Researcher: How does a small helical protein hold on to a patch of aromatic rings, prolines and exposed backbone, much of it in loops? That is the problem posed by this site on the arginine repressor from Bacteroidota.

Target sequence: MTKEKRLKAIRQIITTKKVGSQEELINNLTDLGFELTQATLSRDLKQLKVGRIPYQHGFKYVISDEFVSIQNPKNYSPLAFGFLAIEFSHNIAIIKTMPAYSHTIADAIDRAEMNEIIGTVAGNDTIIAVIREGVSHDQVLKAMSKYLPELKDRLLR

Starting minibinder: SMTLAEYSLEITEELLELAKGDPELYAELSANKKGFEEGLYTIEEHGERNAPLLVEAMRYAASQ

Co-folded model of the target and the binder:
């Protein structure tokens, strides 16, 4: 298989699927008829400027020019910057933020693609997050705590 | 018990660390911090200046 065909396949898999490890990426490439070592894959990913970002319970490959990668997950998560507090009412989470940070935090929540959260609406310092039916408040807190290790220190209730 | 002003500065310090090696971004963040420390900006105005730069700082740090 040519290198050009392999690089194109890697780019297509990364942009169309949620792949979180080199093993998964090799498996997808093997299913397409490519045979390569992990060393070859690492070189290809470097040439394509592919990085990894935290995603749900693992990682997702992304092209670095379009996304933020995390050198230190705590220090590089947009959710950690300006989050003040979270309060629940039924299937609604009210998230208070520093003034002017709500859009950045809401975007980070949406990009995390947590199954627990259907979506968000951001004002200037307040986010309304809609919780999926059947999801408890503790499940939301657990899902968010991967991106906000200090979340327990910032709960209002 | 951290105040909002203290938290605003803490955010800025973290952004400055991410922006090390990018002189333009570092200078812009530094100027925003100085203006806030000198009382030129409210907490909201400081956030309005810094929040767009958060994305740029994280993008720069990721490229390193």
């Amino acid at each position: 298989m040519t290198k050009e065909k392999r690089l194109k396949a890697i780019r297509q898999i990364i942009t169309t699927k949620k792949v979180g490890s080199q093993e998964e990426l090799i498996n997808n490439l093997t299913d397409l008829g490519f045979e390569l070592t992990q060393a070859t894959l690492s070189r290809d990913l470097k040439q394509l400027k592919v990085g990894r970002i935290p995603y749900q319970h693992g990682f997702k490959y992304v092209i670095s020019d379009e996304f933020v990668s995390i050198q230190n997950p705590k220090n590089y998560s947009p959710l950690a910057f300006g989050f003040l507090a979270i309060e629940f009412s039924h299937n609604i989470a009210i998230i208070k933020t520093m003034p002017a940070y709500s859009h950045t935090i809401a975007d980070a929540i949406d990009r995390a693609e947590m199954n627990e959260i259907i979506g968000t609406v951001a004002g200037n310092d307040t986010i309304i997050a809609v919780i999926r039916e059947g999801v408890s408040h503790d499940q939301v807190l657990k899902a968010m705590s991967k991106y906000l290790p200090e979340l327990k220190d910032r709960l209002l209730r | 018990s951290m105040t909002l002003a203290e938290y605003s500065l803490e955010i800025t310090e973290e952004l400055l660390e991410l922006a090390k090696g990018d002189p333009e971004l570092y200078a812009e963040l530094s100027a925003n911090k100085k203006g806030f420390e000198e009382g030129l900006y409210t907490i909201e105005e400081h956030g309005e200046r810094n929040a767009p730069l958060l994305v740029e700082a994280m993008r720069y740090a990721a490229s390193q």

Modeller: Binder helices 1 and 3 lie against the patch, around the target's Phe81 and Tyr101. Every structure and effect here is computed, with no binding measurement behind it.

Researcher: The first round makes L18E and A51H in the binder. Leu18 rests on the target's Tyr76, and Ala51 on its Tyr101. What happens?

Modeller: The pair is predicted to destabilize the complex severely, and no reliable pose emerges. A charge beside one ring or crowding beside the other could be responsible. The starting design remains the template, the best design so far, on which each round builds.

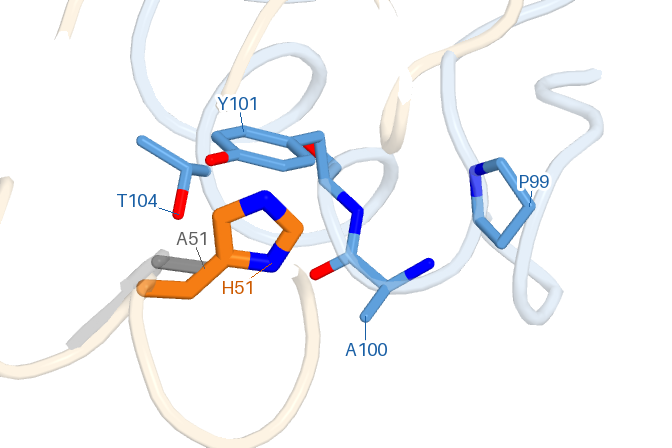
A51H near Ala100 and Tyr101, with the old side chain gray, the new one orange and target residues blue. Only one of the repeated predictions is pictured each time, with dashes for its possible hydrogen bonds; the text follows the consensus of the predictions, so the two can differ.

Researcher: What about L18E with S8V and E14Y? Binder Ser8 grazes the target's Met98, and Glu14 lies against its Phe81.

Modeller: These are predicted to destabilize the complex, again leaving its arrangement uncertain. The recurrence casts suspicion on Glu18 without isolating it.

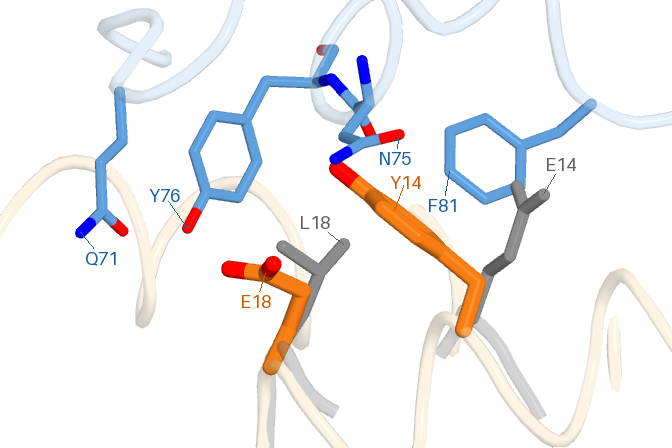
E14Y and L18E with target Tyr76 and Phe81.

Researcher: Next come Y7R and L54S. Binder Tyr7 hydrogen-bonds to the target backbone at Ala80, Gly82 and Phe83 and contacts Leu84 and Met98. Leu54 sits among target Pro78, Phe81, Tyr101 and Thr104.

Modeller: Predicted stability hardly moves, so the template stays. Arg7 keeps Met98, loses the hydrogen bonds and nears the target's like-charged Arg154, while Ser54 keeps only Phe81. The binder shifts, bringing its Leu18 onto Phe81 and its Val55 onto Thr104, which may compensate.

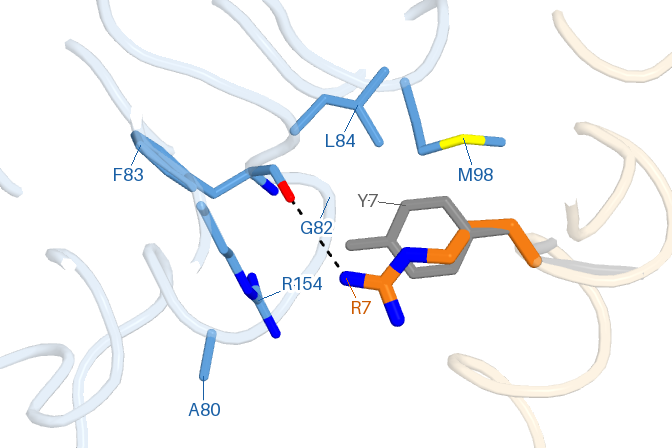
Y7R with target Gly82, Leu84, Met98 and Arg154.

Researcher: And I43V with H46S? Binder Ile43 touches the target's Pro99, while His46 has no lasting partner.

Modeller: The prediction is essentially unchanged, and neither is kept. The pose shifts, but valine still reaches Pro99, so a shorter nonpolar group seems sufficient.

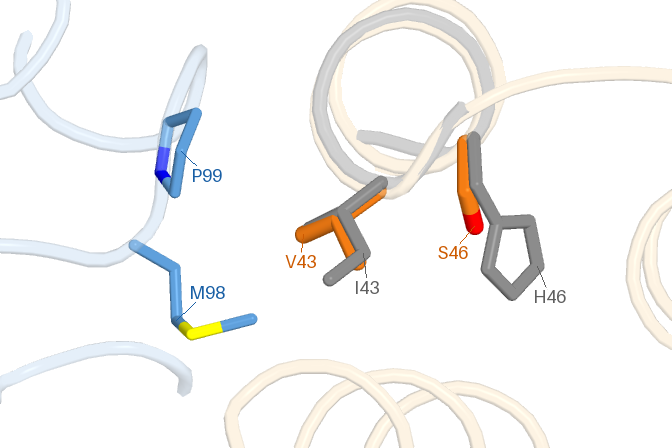
I43V and H46S with target Met98 and Pro99.

Researcher: Take G47I and R59F. Binder Gly47 skims target Pro99, Ala100 and Tyr101, and Arg59 makes no consistent contact.

Modeller: Together they are predicted to destabilize the complex. The binder docks differently, with Ile47 on Ala100 and Tyr101, and Phe59 on target Arg111, Ala112 and Tyr147. The added bulk may displace helix 3 from a better fit.

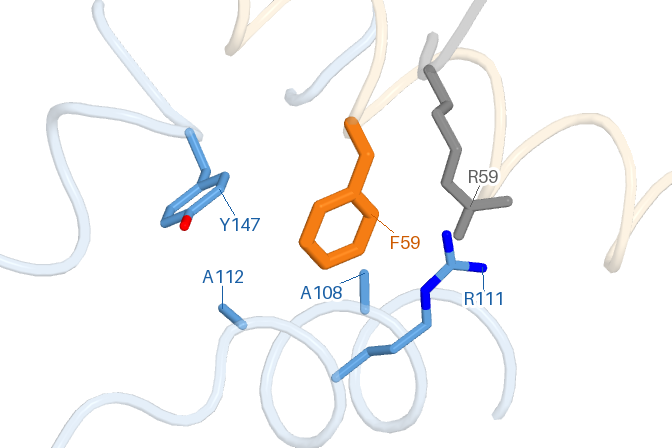
R59F with target Arg111, Ala112 and Tyr147.

Researcher: How about S8A and L15I, where binder Ser8 brushes Met98 and Leu15 leans on Phe81?

Modeller: They are predicted to leave stability about where it was, so the template stands. Both contacts persist, suggesting that Phe81 accepts either aliphatic shape here.

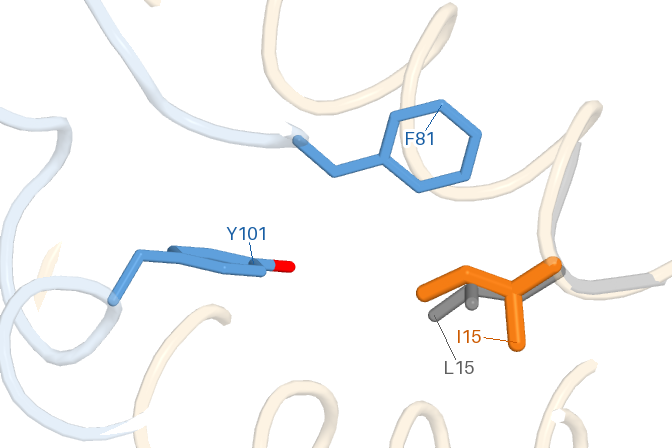
L15I beside target Phe81 and Tyr101.

Researcher: Now H46S returns with N50T. Binder His46 has no regular contact, and Asn50 only just reaches Tyr101.

Modeller: This pair is predicted to stabilize the complex and enters the template. The pose shifts, yet Ser46 finds no partner and Thr50 still only grazes Tyr101, so their contacts don't explain the gain. Since H46S made no difference alongside I43V, N50T may matter, but it is never tried alone.

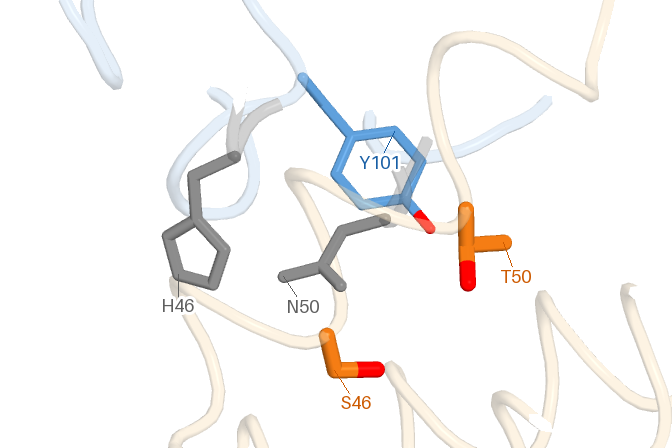
N50T and H46S with target Tyr101.

Researcher: On that template, what do L4I and G47P do? Binder Leu4 contacts Met98, and Gly47 lies lightly against the target's Pro99 to Tyr101 stretch.

Modeller: They are predicted to destabilize the complex sharply, with no dependable pose. Proline lacks the backbone NH that a helix needs and may distort helix 3, although Ile4 could contribute.

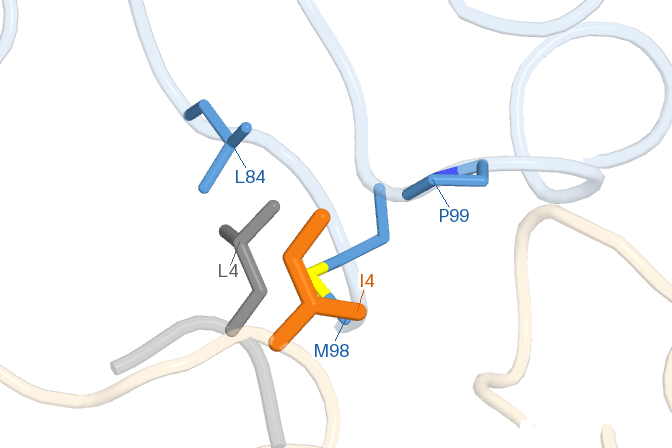
L4I near target Leu84, Met98 and Pro99.

Researcher: Consider S1T, I11A and P52L. Binder Ser1 has no stable contact, Ile11 spans Phe81 and Tyr101, and Pro52 grazes Thr104.

Modeller: Heavy destabilization is predicted, and the binder has no clear placement. Alanine may be too short to bridge the two rings, though the other substitutions could share the cost.

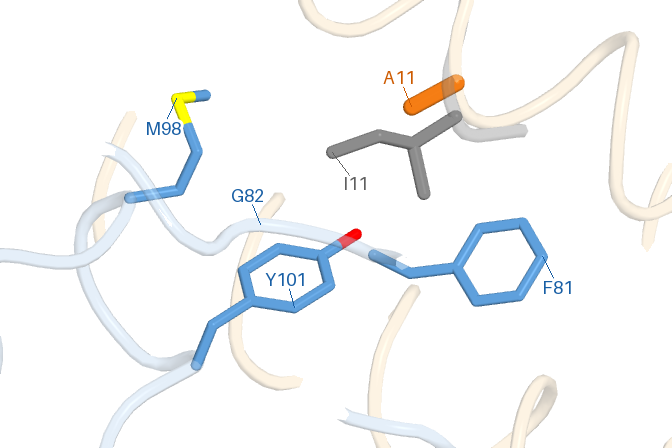
I11A with target Phe81 and Tyr101.

Researcher: What of L4F and L54I? Binder Leu4 meets Met98, and Leu54 nestles among Pro78, Phe81, Tyr101 and Thr104.

Modeller: Although both stay hydrophobic, they are predicted to destabilize the complex greatly, and docking becomes uncertain. Shape may be the issue, since phenylalanine is bulkier and isoleucine branches close to the backbone.

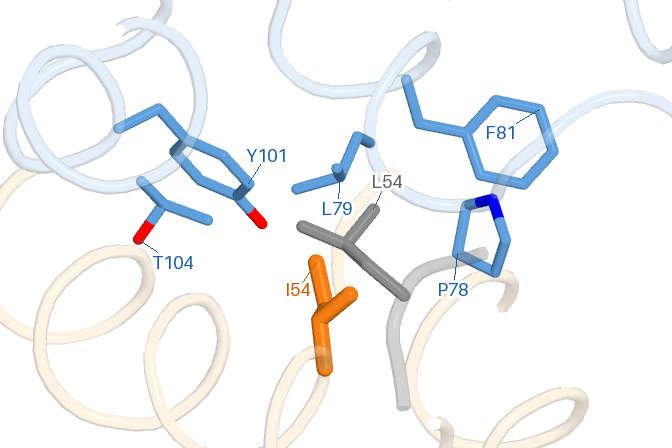
L54I among target Pro78, Phe81, Tyr101 and Thr104.

Researcher: Then Y7R with M58S. Binder Tyr7 now hydrogen-bonds to the backbone of Gly82 and Phe83 and touches Leu84 and Met98. Met58 covers target Tyr76, Ser77, Pro78 and Phe81.

Modeller: The model predicts that these strongly destabilize the complex. In a shifted pose, Arg7 holds just Met98 and sits near Arg154, while Ser58 retains only Pro78. Both helices lose packing, apparently without compensation.

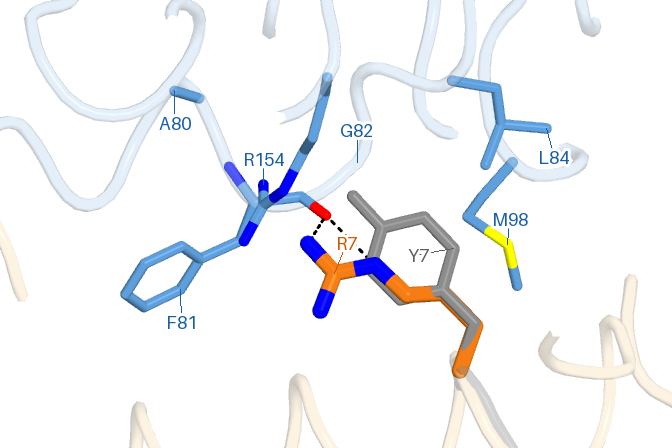
Y7R with target Gly82, Leu84, Met98 and Arg154.

Researcher: And L18V, E44F and P52T? Binder Leu18 now skims target Asn72, Tyr76 and Phe81. Glu44 rests on Pro99 and hydrogen-bonds to target Asn124, and Pro52 brushes Thr104.

Modeller: A large destabilization is predicted, without a trustworthy pose. Phenylalanine's side chain cannot make the bond to Asn124, which is one possible cause.

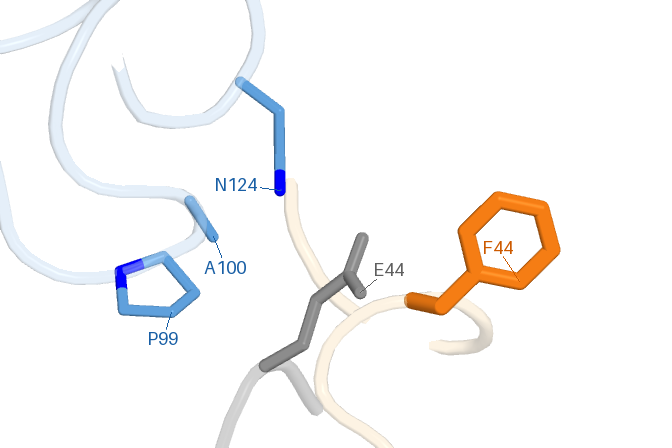
E44F with target Pro99, Ala100 and Asn124.

Researcher: Suppose we take L4Y, E44D and L54Y. Binder Leu4 touches Met98, Glu44 reaches Pro99 and Asn124, and Leu54 occupies the space by Pro78 and Phe81.

Modeller: That set is predicted to destabilize the complex badly, and no pose is convincing. Aspartate keeps the charge but may fall short of Asn124, and either tyrosine could crowd its neighbours.

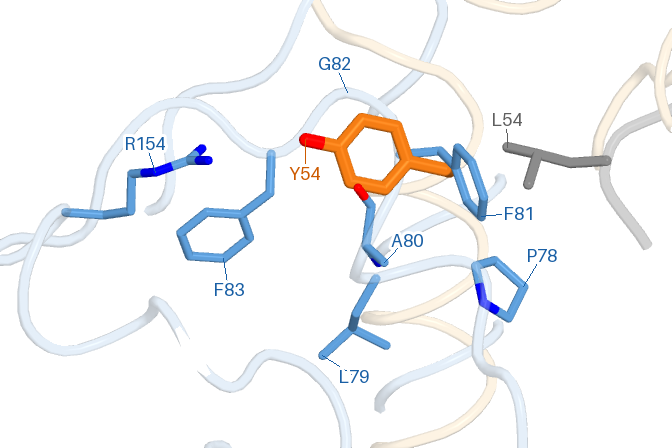
L54Y near target Pro78, Phe81 and Gly82.

Researcher: What about G47Y, A51W and M58V? Binder Gly47 grazes Pro99 to Tyr101, Ala51 contacts Tyr101 with a backbone hydrogen bond to Thr104, and Met58 covers Tyr76 to Pro78 and Phe81.

Modeller: Predicted stability falls steeply, leaving the pose unresolved. Large rings probably don't fit where helix 3 passes so close to the target, though Val58's effect can't be separated.

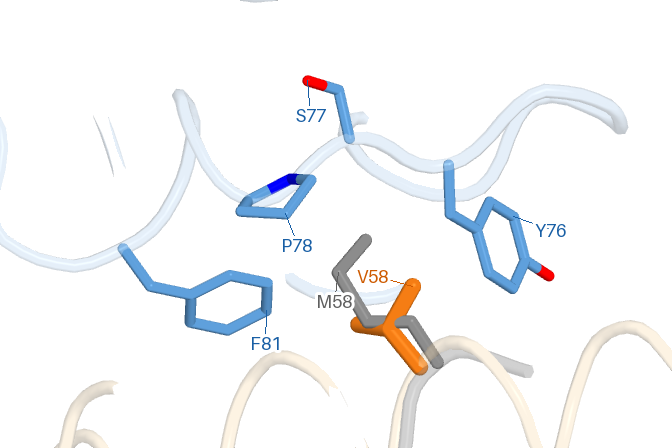
M58V with target Tyr76, Ser77, Pro78 and Phe81.

Researcher: Now Y7R, L54S and M58S come together. The binder gives up Tyr7's backbone bonds and the packing of Leu54 and Met58 around Pro78 and Phe81.

Modeller: The trio is predicted to stabilize the complex and becomes the template. The binder shifts, and Arg7 contacts both Leu84 and Met98, though still near Arg154. Ser54 touches Phe81, Ser58 touches Tyr76, Ser77 and Pro78, and binder Leu18 and Val55 settle onto Phe81 and Pro78 respectively.

Only L54S separates this from the unfavorable Y7R and M58S pair, so it makes the difference in this background. Shrinking positions 54 and 58 together may let helix 3 reseat against the target.

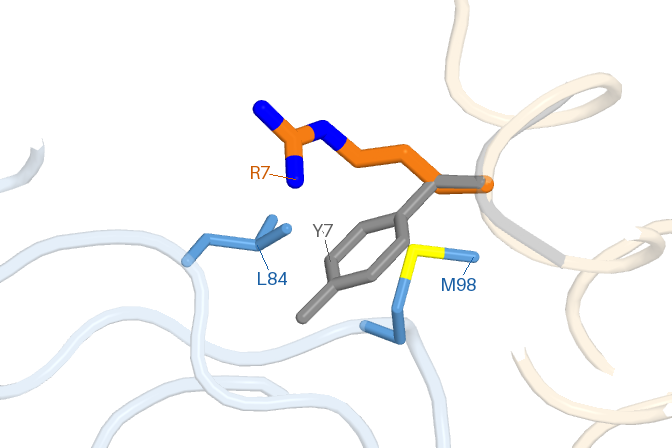
Y7R with target Leu84 and Met98.

Researcher: From there, what do I11L, E14D and V55F do? Binder Ile11 bridges Phe81 and Tyr101, Glu14 grazes Phe81, and Val55 sits on Pro78.

Modeller: They are predicted to destabilize the complex markedly, with no secure placement. Phe55 may be too large for the reseated helix, or Leu11 may fit the rings poorly.

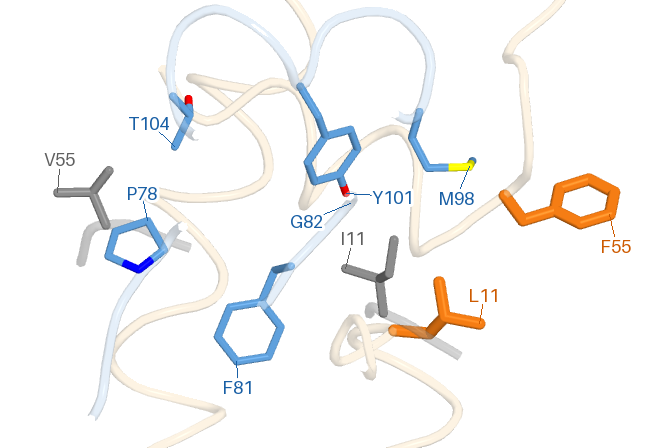
I11L and V55F with target Pro78, Phe81 and Tyr101.

Researcher: And L18V with E48Y? Binder Leu18 lies against Tyr76 and Phe81, and Glu48 against Ala100.

Modeller: Here the predicted destabilization is severe and the pose indeterminate. Valine may lack the reach for both rings, though Tyr48 could also interfere.

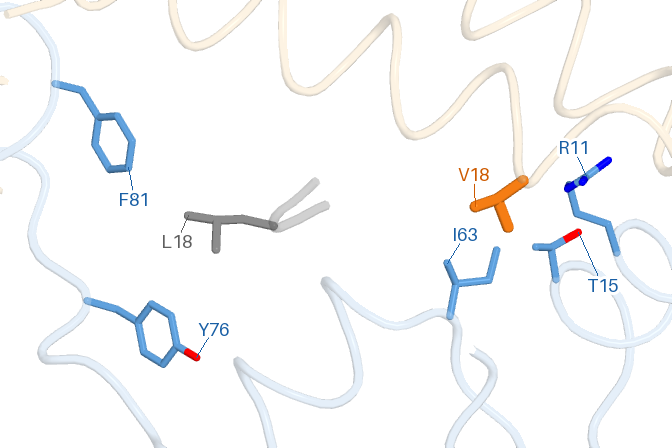
L18V with target Tyr76 and Phe81.

Researcher: Take E17Y, A51D and A62V. Binder Glu17 is near the target's like-charged Asp65, Ala51 meets Tyr101, and Ala62 brushes Tyr76.

Modeller: The combination is predicted to destabilize the complex substantially, and no credible pose appears. Any relief from repulsion may be outweighed by pressing a carboxylate against Tyr101.

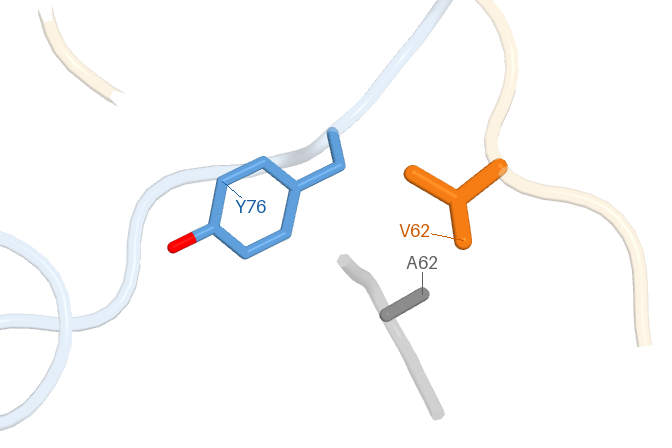
A62V beside target Tyr76.

Researcher: What about S58T and A62K? Binder Ser58 contacts Tyr76, Ser77 and Pro78, while Ala62 hardly reaches Tyr76.

Modeller: These are predicted to stabilize the complex, and both are kept. Thr58 adds Phe81, plausibly through its extra methyl group, and Lys62 lies against Tyr76, probably using its long carbon chain. Either or both could supply the gain.

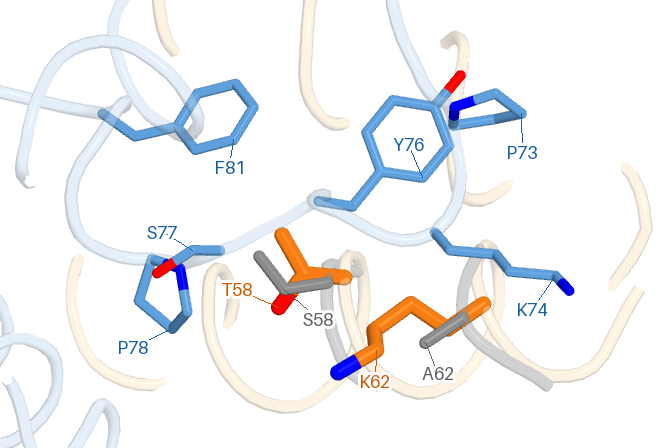
S58T and A62K with target Tyr76, Ser77, Pro78 and Phe81.

Researcher: Which design comes out best overall?

Modeller: That last one, carrying Y7R, H46S, N50T, L54S, M58T and A62K. Its interface is confidently modelled, and its complex is predicted to be far more stable than the starting one.

Final sequence: SMTLAERSLEITEELLELAKGDPELYAELSANKKGFEEGLYTIEESGERTAPLSVEATRYAKSQ

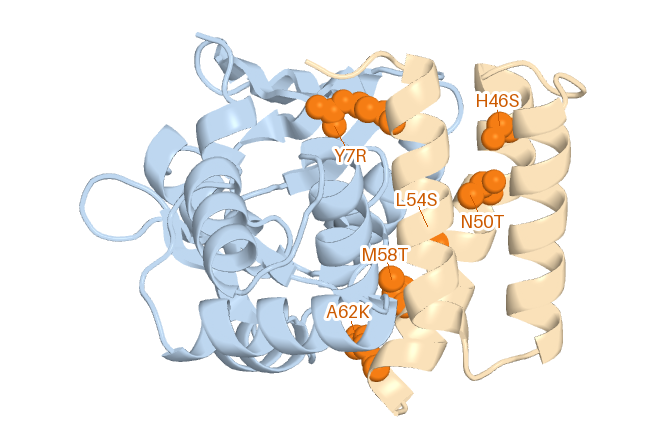
The final complex, with the target pale blue, the binder pale orange and side chains that differ from the start as orange spheres.

Researcher: So what does this target want from a binder?

Modeller: The predictions favor nonpolar packing around its Tyr76, Phe81 and Tyr101, supplied by binder Ile11, Leu15, Leu18 and Ala51, with Glu14 alongside Phe81. Binder Leu4 and Arg7 cover Met98, a medium aliphatic residue at 43 meets Pro99, and Glu44 hydrogen-bonds to Asn124. Along the target's Tyr76 to Phe81 stretch, they favor compact Ser54, Val55 and Thr58, followed by a long Lys62 reaching Tyr76.

They disfavor enlarging binder positions 47 and 51, placing acids at 18 or 51, shortening Leu18, and putting rings at 4, 44, 54 or 55. Those warnings come from combined substitutions, so each is provisional. Position 54 also shows that neighbours need judging together: with Arg7 and Ser58 present, the predictions prefer a small serine to the well-packed leucine it replaces.